Researcher: The target is a BrnT family toxin: MLINSIIWLSDIIDKLEKKHAVTTNDVENIFKDLPVFHRIERGKVKGEHVYRALGRTDSGRYLVVFFIYKRTHEALVISARDMTEKEKKIYAKRK
The starting antibody Fv is: VH: QVQLVQSGAEVKKPGASVKVSCKASGYTETAYIINWMRQAPGQGLEWMGWIDPYFGDTTYADKFQGRVTFTLDTSISTAYMELSRLRSDDTAVYYCARSHNPRADLGFDKWGQGTLVTVSS VL: DVVMTQSPLSLPVTLGQPASISCRSSQSLLFGDGINLLHWYLQKPGQSPQLLIYLADDRYWGVPDRFSGSGSGTDFTLKISRVEAEDVGVYYCMQSLQEPHTFGQGTKLEIK

Predicted complex (target, then binder):
Amino acid sequence: MLINSIIWLSDIIDKLEKKHAVTTNDVENIFKDLPVFHRIERGKVKGEHVYRALGRTDSGRYLVVFFIYKRTHEALVISARDMTEKEKKIYAKRK
Amino acid sequence: QVQLVQSGAEVKKPGASVKVSCKASGYTETAYIINWMRQAPGQGLEWMGWIDPYFGDTTYADKFQGRVTFTLDTSISTAYMELSRLRSDDTAVYYCARSHNPRADLGFDKWGQGTLVTVSS
Amino acid sequence: DVVMTQSPLSLPVTLGQPASISCRSSQSLLFGDGINLLHWYLQKPGQSPQLLIYLADDRYWGVPDRFSGSGSGTDFTLKISRVEAEDVGVYYCMQSLQEPHTFGQGTKLEIK
């Protein structure tokens, strides 16, 4: 999956820092290190869909990032958090 | 500042057409989808469809398919909604609103001020 | 089409008291991994709608923290912890999981 850039919204930046202690740099780290991508899609809607990216930061945190994949190949981040133990297992098998 | 500014109120006769404009300013218009809604007097909101200013593609709600057309003039950052074969039950305030993608996964975060269209004989 | 049902349709509230608005969908709005495609708007008198809450529980930028959203699947709630005069208007829930995107009937909040 090609990601040209990340789109950041100010209320999303605030949410990630306040609720999850995740910075924009943390998220940018995992996109640079070939994360595992999954499409999160249910229902039939034409257009740009939500994906998750499973990856590790330079500091070793395991993050899952949720984003809208724009047809311009931009990632509009909507949420991020630490992986669950189940997600870590998925990430380890696919890495 | 982000704005969506719509054209003024219109009075039409049954069988006519109306074209409402929605001019975007204060943001990168091609990064957002323009949605159209309407609200009949004293009633709730009804989604009519969307147009993508970057790719130019459209979707119309089935109820309006064949009567509504969305167009763009990207040189002036303006989207248009044209509704044809007007009936009295098309009397409503028409709104444009933006979303970040066609599914509106983050809802509609900016709305135009609305355009009253009155259809009467 | 996904039918969105709000209750109550009319909500008189005393200033400073809490308010609660219910929204129920005819289908689950759960989009996987805990994401619910349910959004709340306020339409103040004479104004266009404004976004309050998206994804069921995320406050839009600039929305006061006395507003909160909750729920999952088919049942959702908007709460106002202490109603202020500026909160008067009609509240709408909207689902965006499927086209057509559909709104609830609206809940008119008034100060009594």
Where does it sit on the toxin?

Modeller: It covers a hydrophobic patch on the target's strands, including Val50, Phe66, Ile68 and Ile78, bordered by charged residues. All structures and binding outcomes here are computed predictions, not measurements. HC and LC mark the binder's heavy and light chains, each numbered sequentially.

Researcher: LC Phe31, in CDR-L1, rests against target Ile40, Glu41 and Val50. Is LC F31D worth pursuing?

Modeller: No, predicted binding is far worse, and the mutant has no reliable pose. A short carboxylate probably leaves hydrophobic surface uncovered while repelling target Glu41.

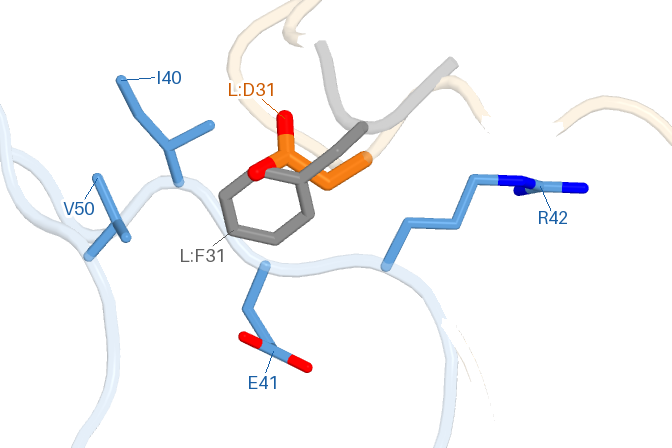
LC F31D overlaid on the parent pose, with the old side chain gray, the new one orange, and target Ile40, Glu41, Arg42 and Val50 blue. These views use one predicted model apiece and draw its polar contacts as dashes; the text counts only contacts that most of the models share.

Researcher: LC Asp58, in CDR-L2, forms salt bridges with target Lys15 and Lys19. Should I expect LC D58K to boost binding?

Modeller: No, expect a steep decline. No convincing complex emerges, presumably because attraction to those lysines becomes repulsion.

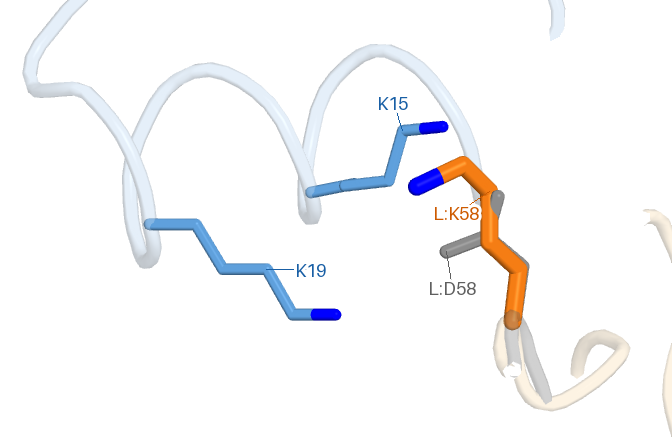
LC D58K overlaid on the parent pose, with target Lys15 and Lys19.

Researcher: Neighbouring LC Arg59 only grazes target Asp11. Would LC R59K make the binder better?

Modeller: Probably not; predicted binding looks unchanged. Lysine keeps the charge and stays just as peripheral.

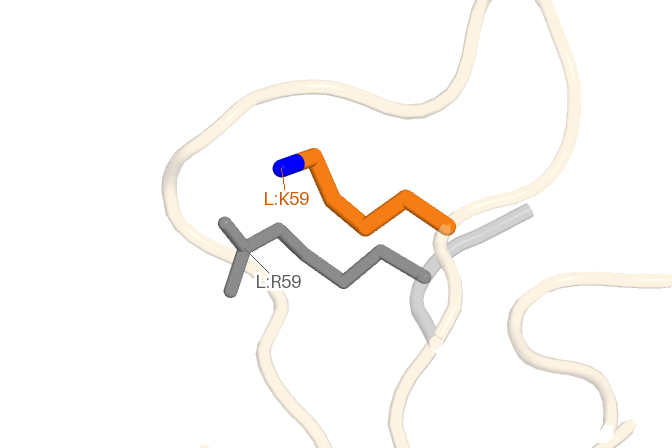
LC R59K, with no target residue near enough to draw.

Researcher: LC Asp33, in CDR-L1, pairs with target Arg52 and touches Phe66. Should LC D33E be avoided?

Modeller: Not necessarily; it is predicted to be neutral. The longer glutamate bridges to target Arg81 instead and lies near the like-charged Glu87. Trading salt bridges apparently brings no net gain.

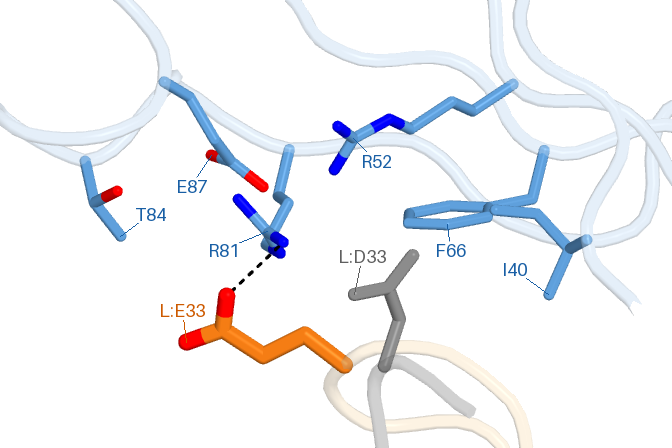
LC D33E with target Arg52, Phe66, Arg81 and Glu87.

Researcher: Back at LC Arg59, on the fringe of target Asp11, give a verdict on LC R59Y: tighter, looser or the same?

Modeller: The same, as modelled. Tyrosine hardly reaches that aspartate either, so its ring seems to have little to cover.

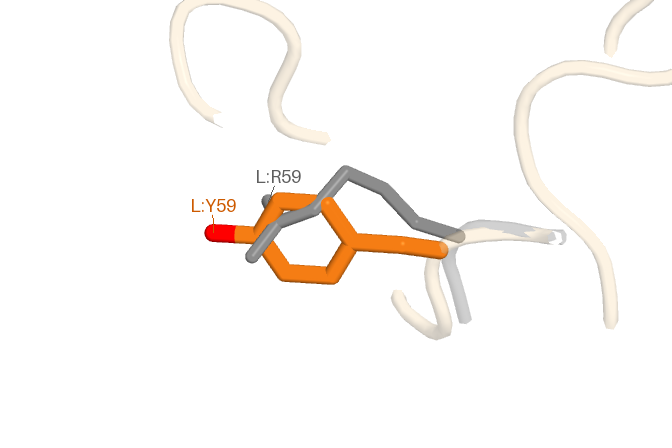
LC R59Y, with no target residue in drawing range.

Researcher: LC Ile35, in CDR-L1, leans on target Phe66. Is LC I35F worth pursuing?

Modeller: Yes, it is predicted to bind better, and it joins the parent sequence. The ring keeps target Phe66 and also reaches Ile78 and Ser79, probably burying more of the strand surface.

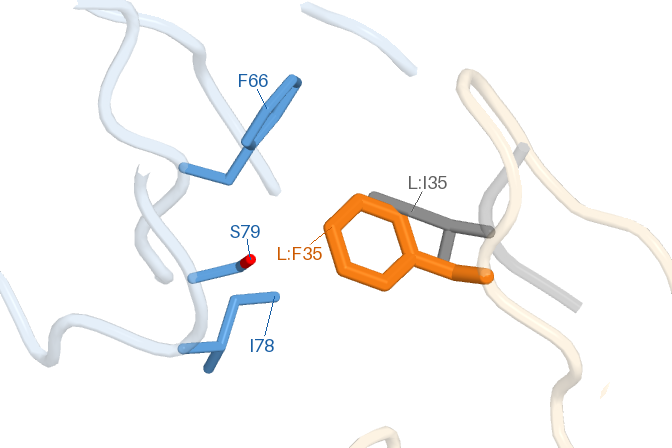
LC I35F with target Phe66, Ile78 and Ser79.

Researcher: In this parent, LC Arg59 still just brushes target Asp11. Should I expect a boost from LC R59Y now?

Modeller: No, expect no change. The tyrosine remains marginal in this background too.

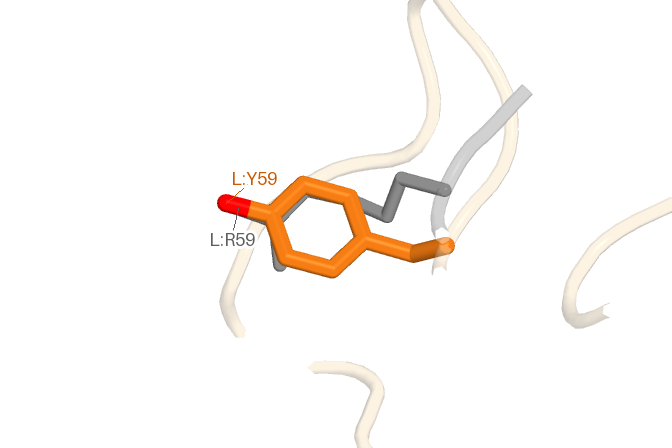
LC R59Y in the updated parent, with no target residue close enough to show.

Researcher: HC Tyr54, in CDR-H2, has no consistent target contact in this parent. Would HC Y54E improve the binder?

Modeller: Probably not; the prediction is about level. Glutamate only skims target Thr72, so little appears to be gained or lost.

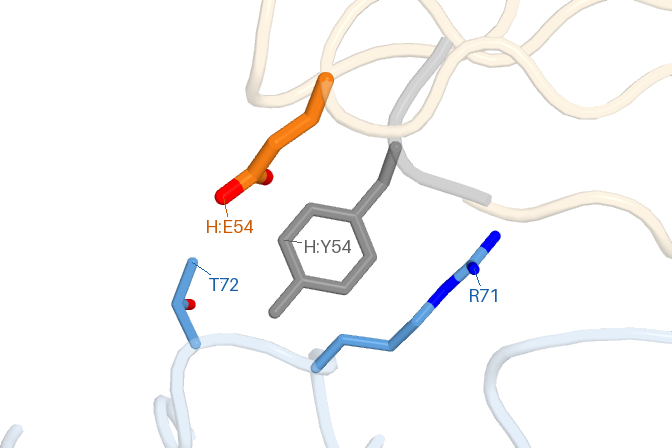
HC Y54E with target Arg71 and Thr72.

Researcher: HC Asn101, in CDR-H3, nestles against target Glu48 and Ile68 and hydrogen-bonds to the Glu48 backbone. Should HC N101F be avoided?

Modeller: Yes, predicted binding drops sharply, leaving no trustworthy pose. Phenylalanine's side chain cannot make that hydrogen bond and is probably too bulky for the space.

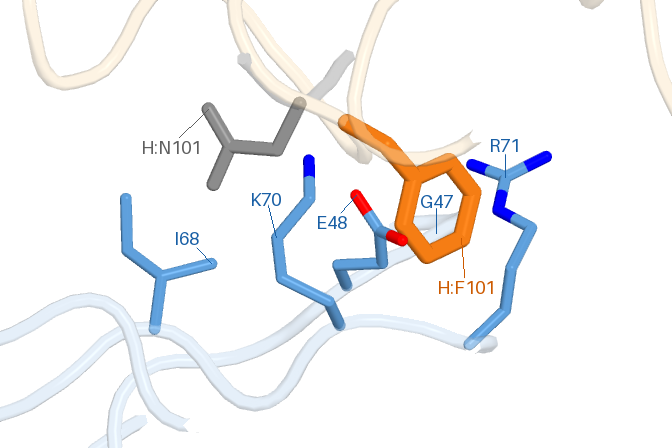
HC N101F overlaid on the parent pose, with target Gly47, Glu48, Ile68, Lys70 and Arg71.

Researcher: HC Phe55, in CDR-H2, lies against target Arg71. Is HC F55N tighter, looser or the same?

Modeller: Tighter, by prediction, so the swap enters the parent sequence. Asparagine holds no lasting target contact. Elsewhere, LC Trp61 picks up target Ser10, and HC Asn101 stops packing against target Glu48. These shifts don't clearly explain the gain.

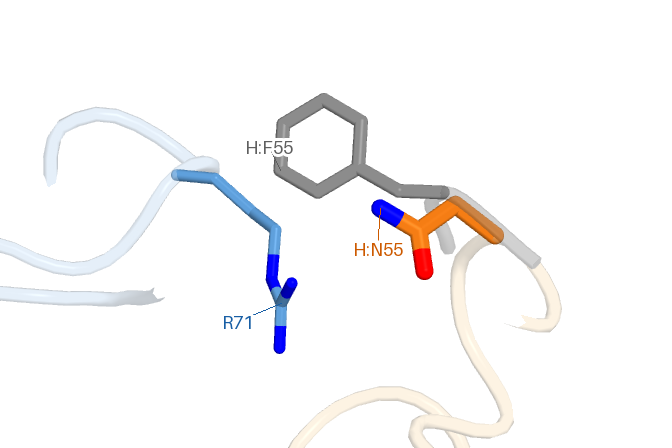
HC F55N with target Arg71.

Researcher: HC Leu106, in CDR-H3, sits against target Ile68 and Ile78. Is HC L106W worth pursuing?

Modeller: No, computed binding is much worse, and the mutant cannot be placed with confidence. Tryptophan likely overfills a space that suits leucine, so hydrophobicity alone seems insufficient.

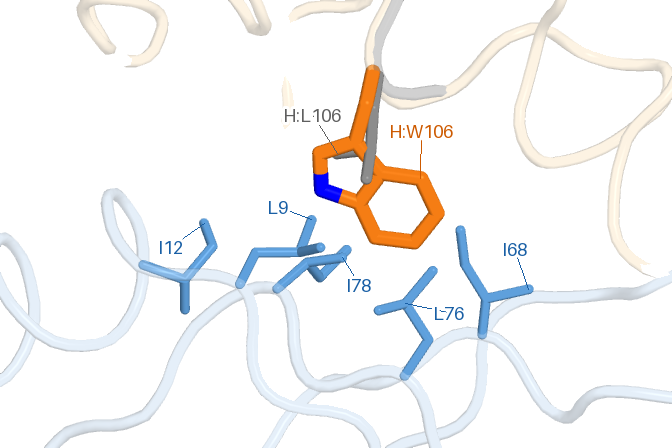
HC L106W overlaid on the parent pose, with target Leu9, Ile12, Ile68, Leu76 and Ile78.

Researcher: HC Arg103, also in CDR-H3, forms a salt bridge with target Glu41. Should I expect HC R103P to boost binding?

Modeller: No, expect a decline. Proline touches target Arg42 and Val45, but the bridge disappears, along with some LC packing against target Ser10, Asp11 and Glu41. The new contacts probably cannot repay those losses, and proline may also distort the loop.

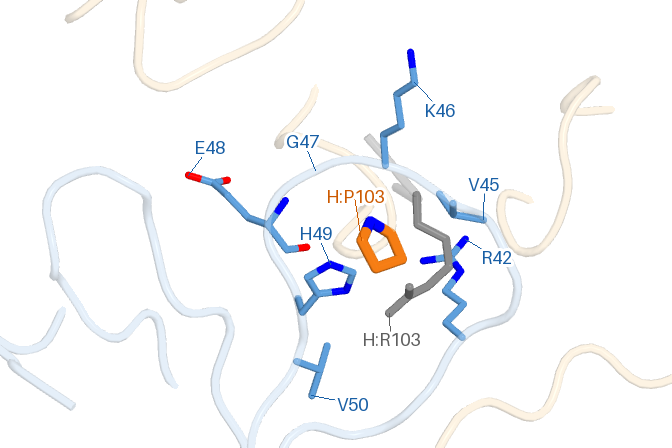
HC R103P with target Arg42 and Val45 through Val50.

Researcher: LC Arg59 still scarcely meets target Asp11. Would LC R59H make the binder better?

Modeller: Probably not; modelled binding looks unchanged. Histidine is equally peripheral, and a new backbone hydrogen bond between LC Trp61 and target Asp11 brings no evident benefit.

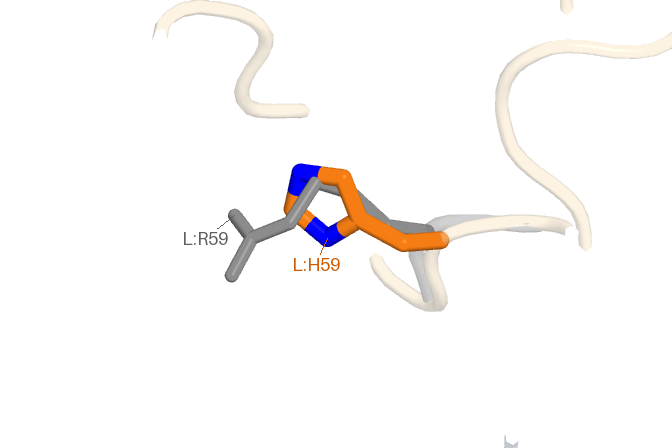
LC R59H, with no target residue near enough to include.

Researcher: LC Asp57, in CDR-L2, makes only glancing contact with target Lys19. Should LC D57W be avoided?

Modeller: Not necessarily; the prediction is neutral. Tryptophan also just brushes that lysine, suggesting that there is room for bulk here but little to bury.

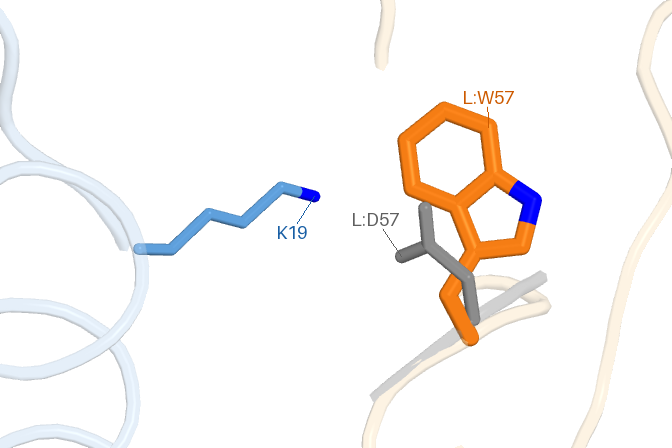
LC D57W with target Lys19.

Researcher: LC Gly34, in CDR-L1, has no stable contact with the target. What is the verdict on LC G34E?

Modeller: Predicted binding is tighter, and the parent sequence takes this swap. Glutamate lies against target Phe66 and forms a salt bridge with Arg81, while LC Asp33 no longer sits near the like-charged target Glu87. Unlike LC D33E, this reaches the arginine from a previously unused position, which may explain the benefit.

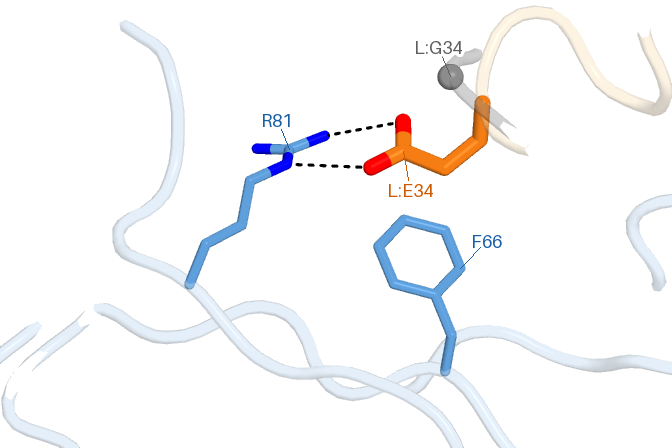
LC G34E with target Phe66 and Arg81.

Researcher: HC Asp105, in CDR-H3, hardly touches target Val50 and Ile68. Is HC D105I worth pursuing?

Modeller: Yes, it is predicted to bind better, and it is kept. Isoleucine settles against target Val50, Ile68 and Ile78. Replacing a charge beside this hydrophobic patch with a nonpolar group probably outweighs losing the hydrogen bond from HC Asn101 to target Glu48.

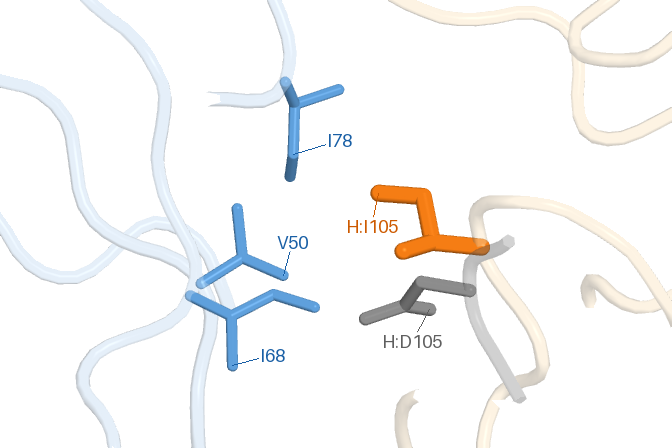
HC D105I with target Val50, Ile68 and Ile78.

Researcher: Which design ranks highest overall?

Modeller: HC F55N + HC D105I + LC G34E + LC I35F, which has a confidently modelled interface and far better predicted binding than the start: VH: QVQLVQSGAEVKKPGASVKVSCKASGYTETAYIINWMRQAPGQGLEWMGWIDPYNGDTTYADKFQGRVTFTLDTSISTAYMELSRLRSDDTAVYYCARSHNPRAILGFDKWGQGTLVTVSS VL: DVVMTQSPLSLPVTLGQPASISCRSSQSLLFGDEFNLLHWYLQKPGQSPQLLIYLADDRYWGVPDRFSGSGSGTDFTLKISRVEAEDVGVYYCMQSLQEPHTFGQGTKLEIK

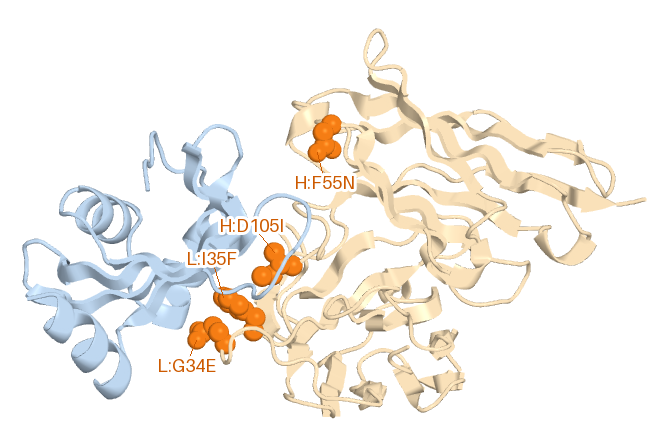
The final complex, with the target pale blue, the binder pale orange and side chains differing from the start as orange spheres.

Researcher: What does this target want from a binder?

Modeller: The predictions favor well-fitted hydrophobic cover over target Val50, Phe66, Ile68 and Ile78: aromatic rings at LC 31 and 35, and medium aliphatic side chains at HC 105 and 106. Around that, they favor complementary charges, with LC Glu34 facing target Arg81, LC Asp58 facing target Lys15 and Lys19, and HC Arg103 facing target Glu41. They also prefer asparagine to phenylalanine at HC 55, for unclear reasons.

The swaps at LC 33, 57 and 59 and HC 54 make little predicted difference. The changes to avoid, as modelled, are an acid at LC 31, a positive charge at LC 58, proline at HC 103, and bulky rings at HC 101 or 106, where the smaller asparagine and leucine appear to fit.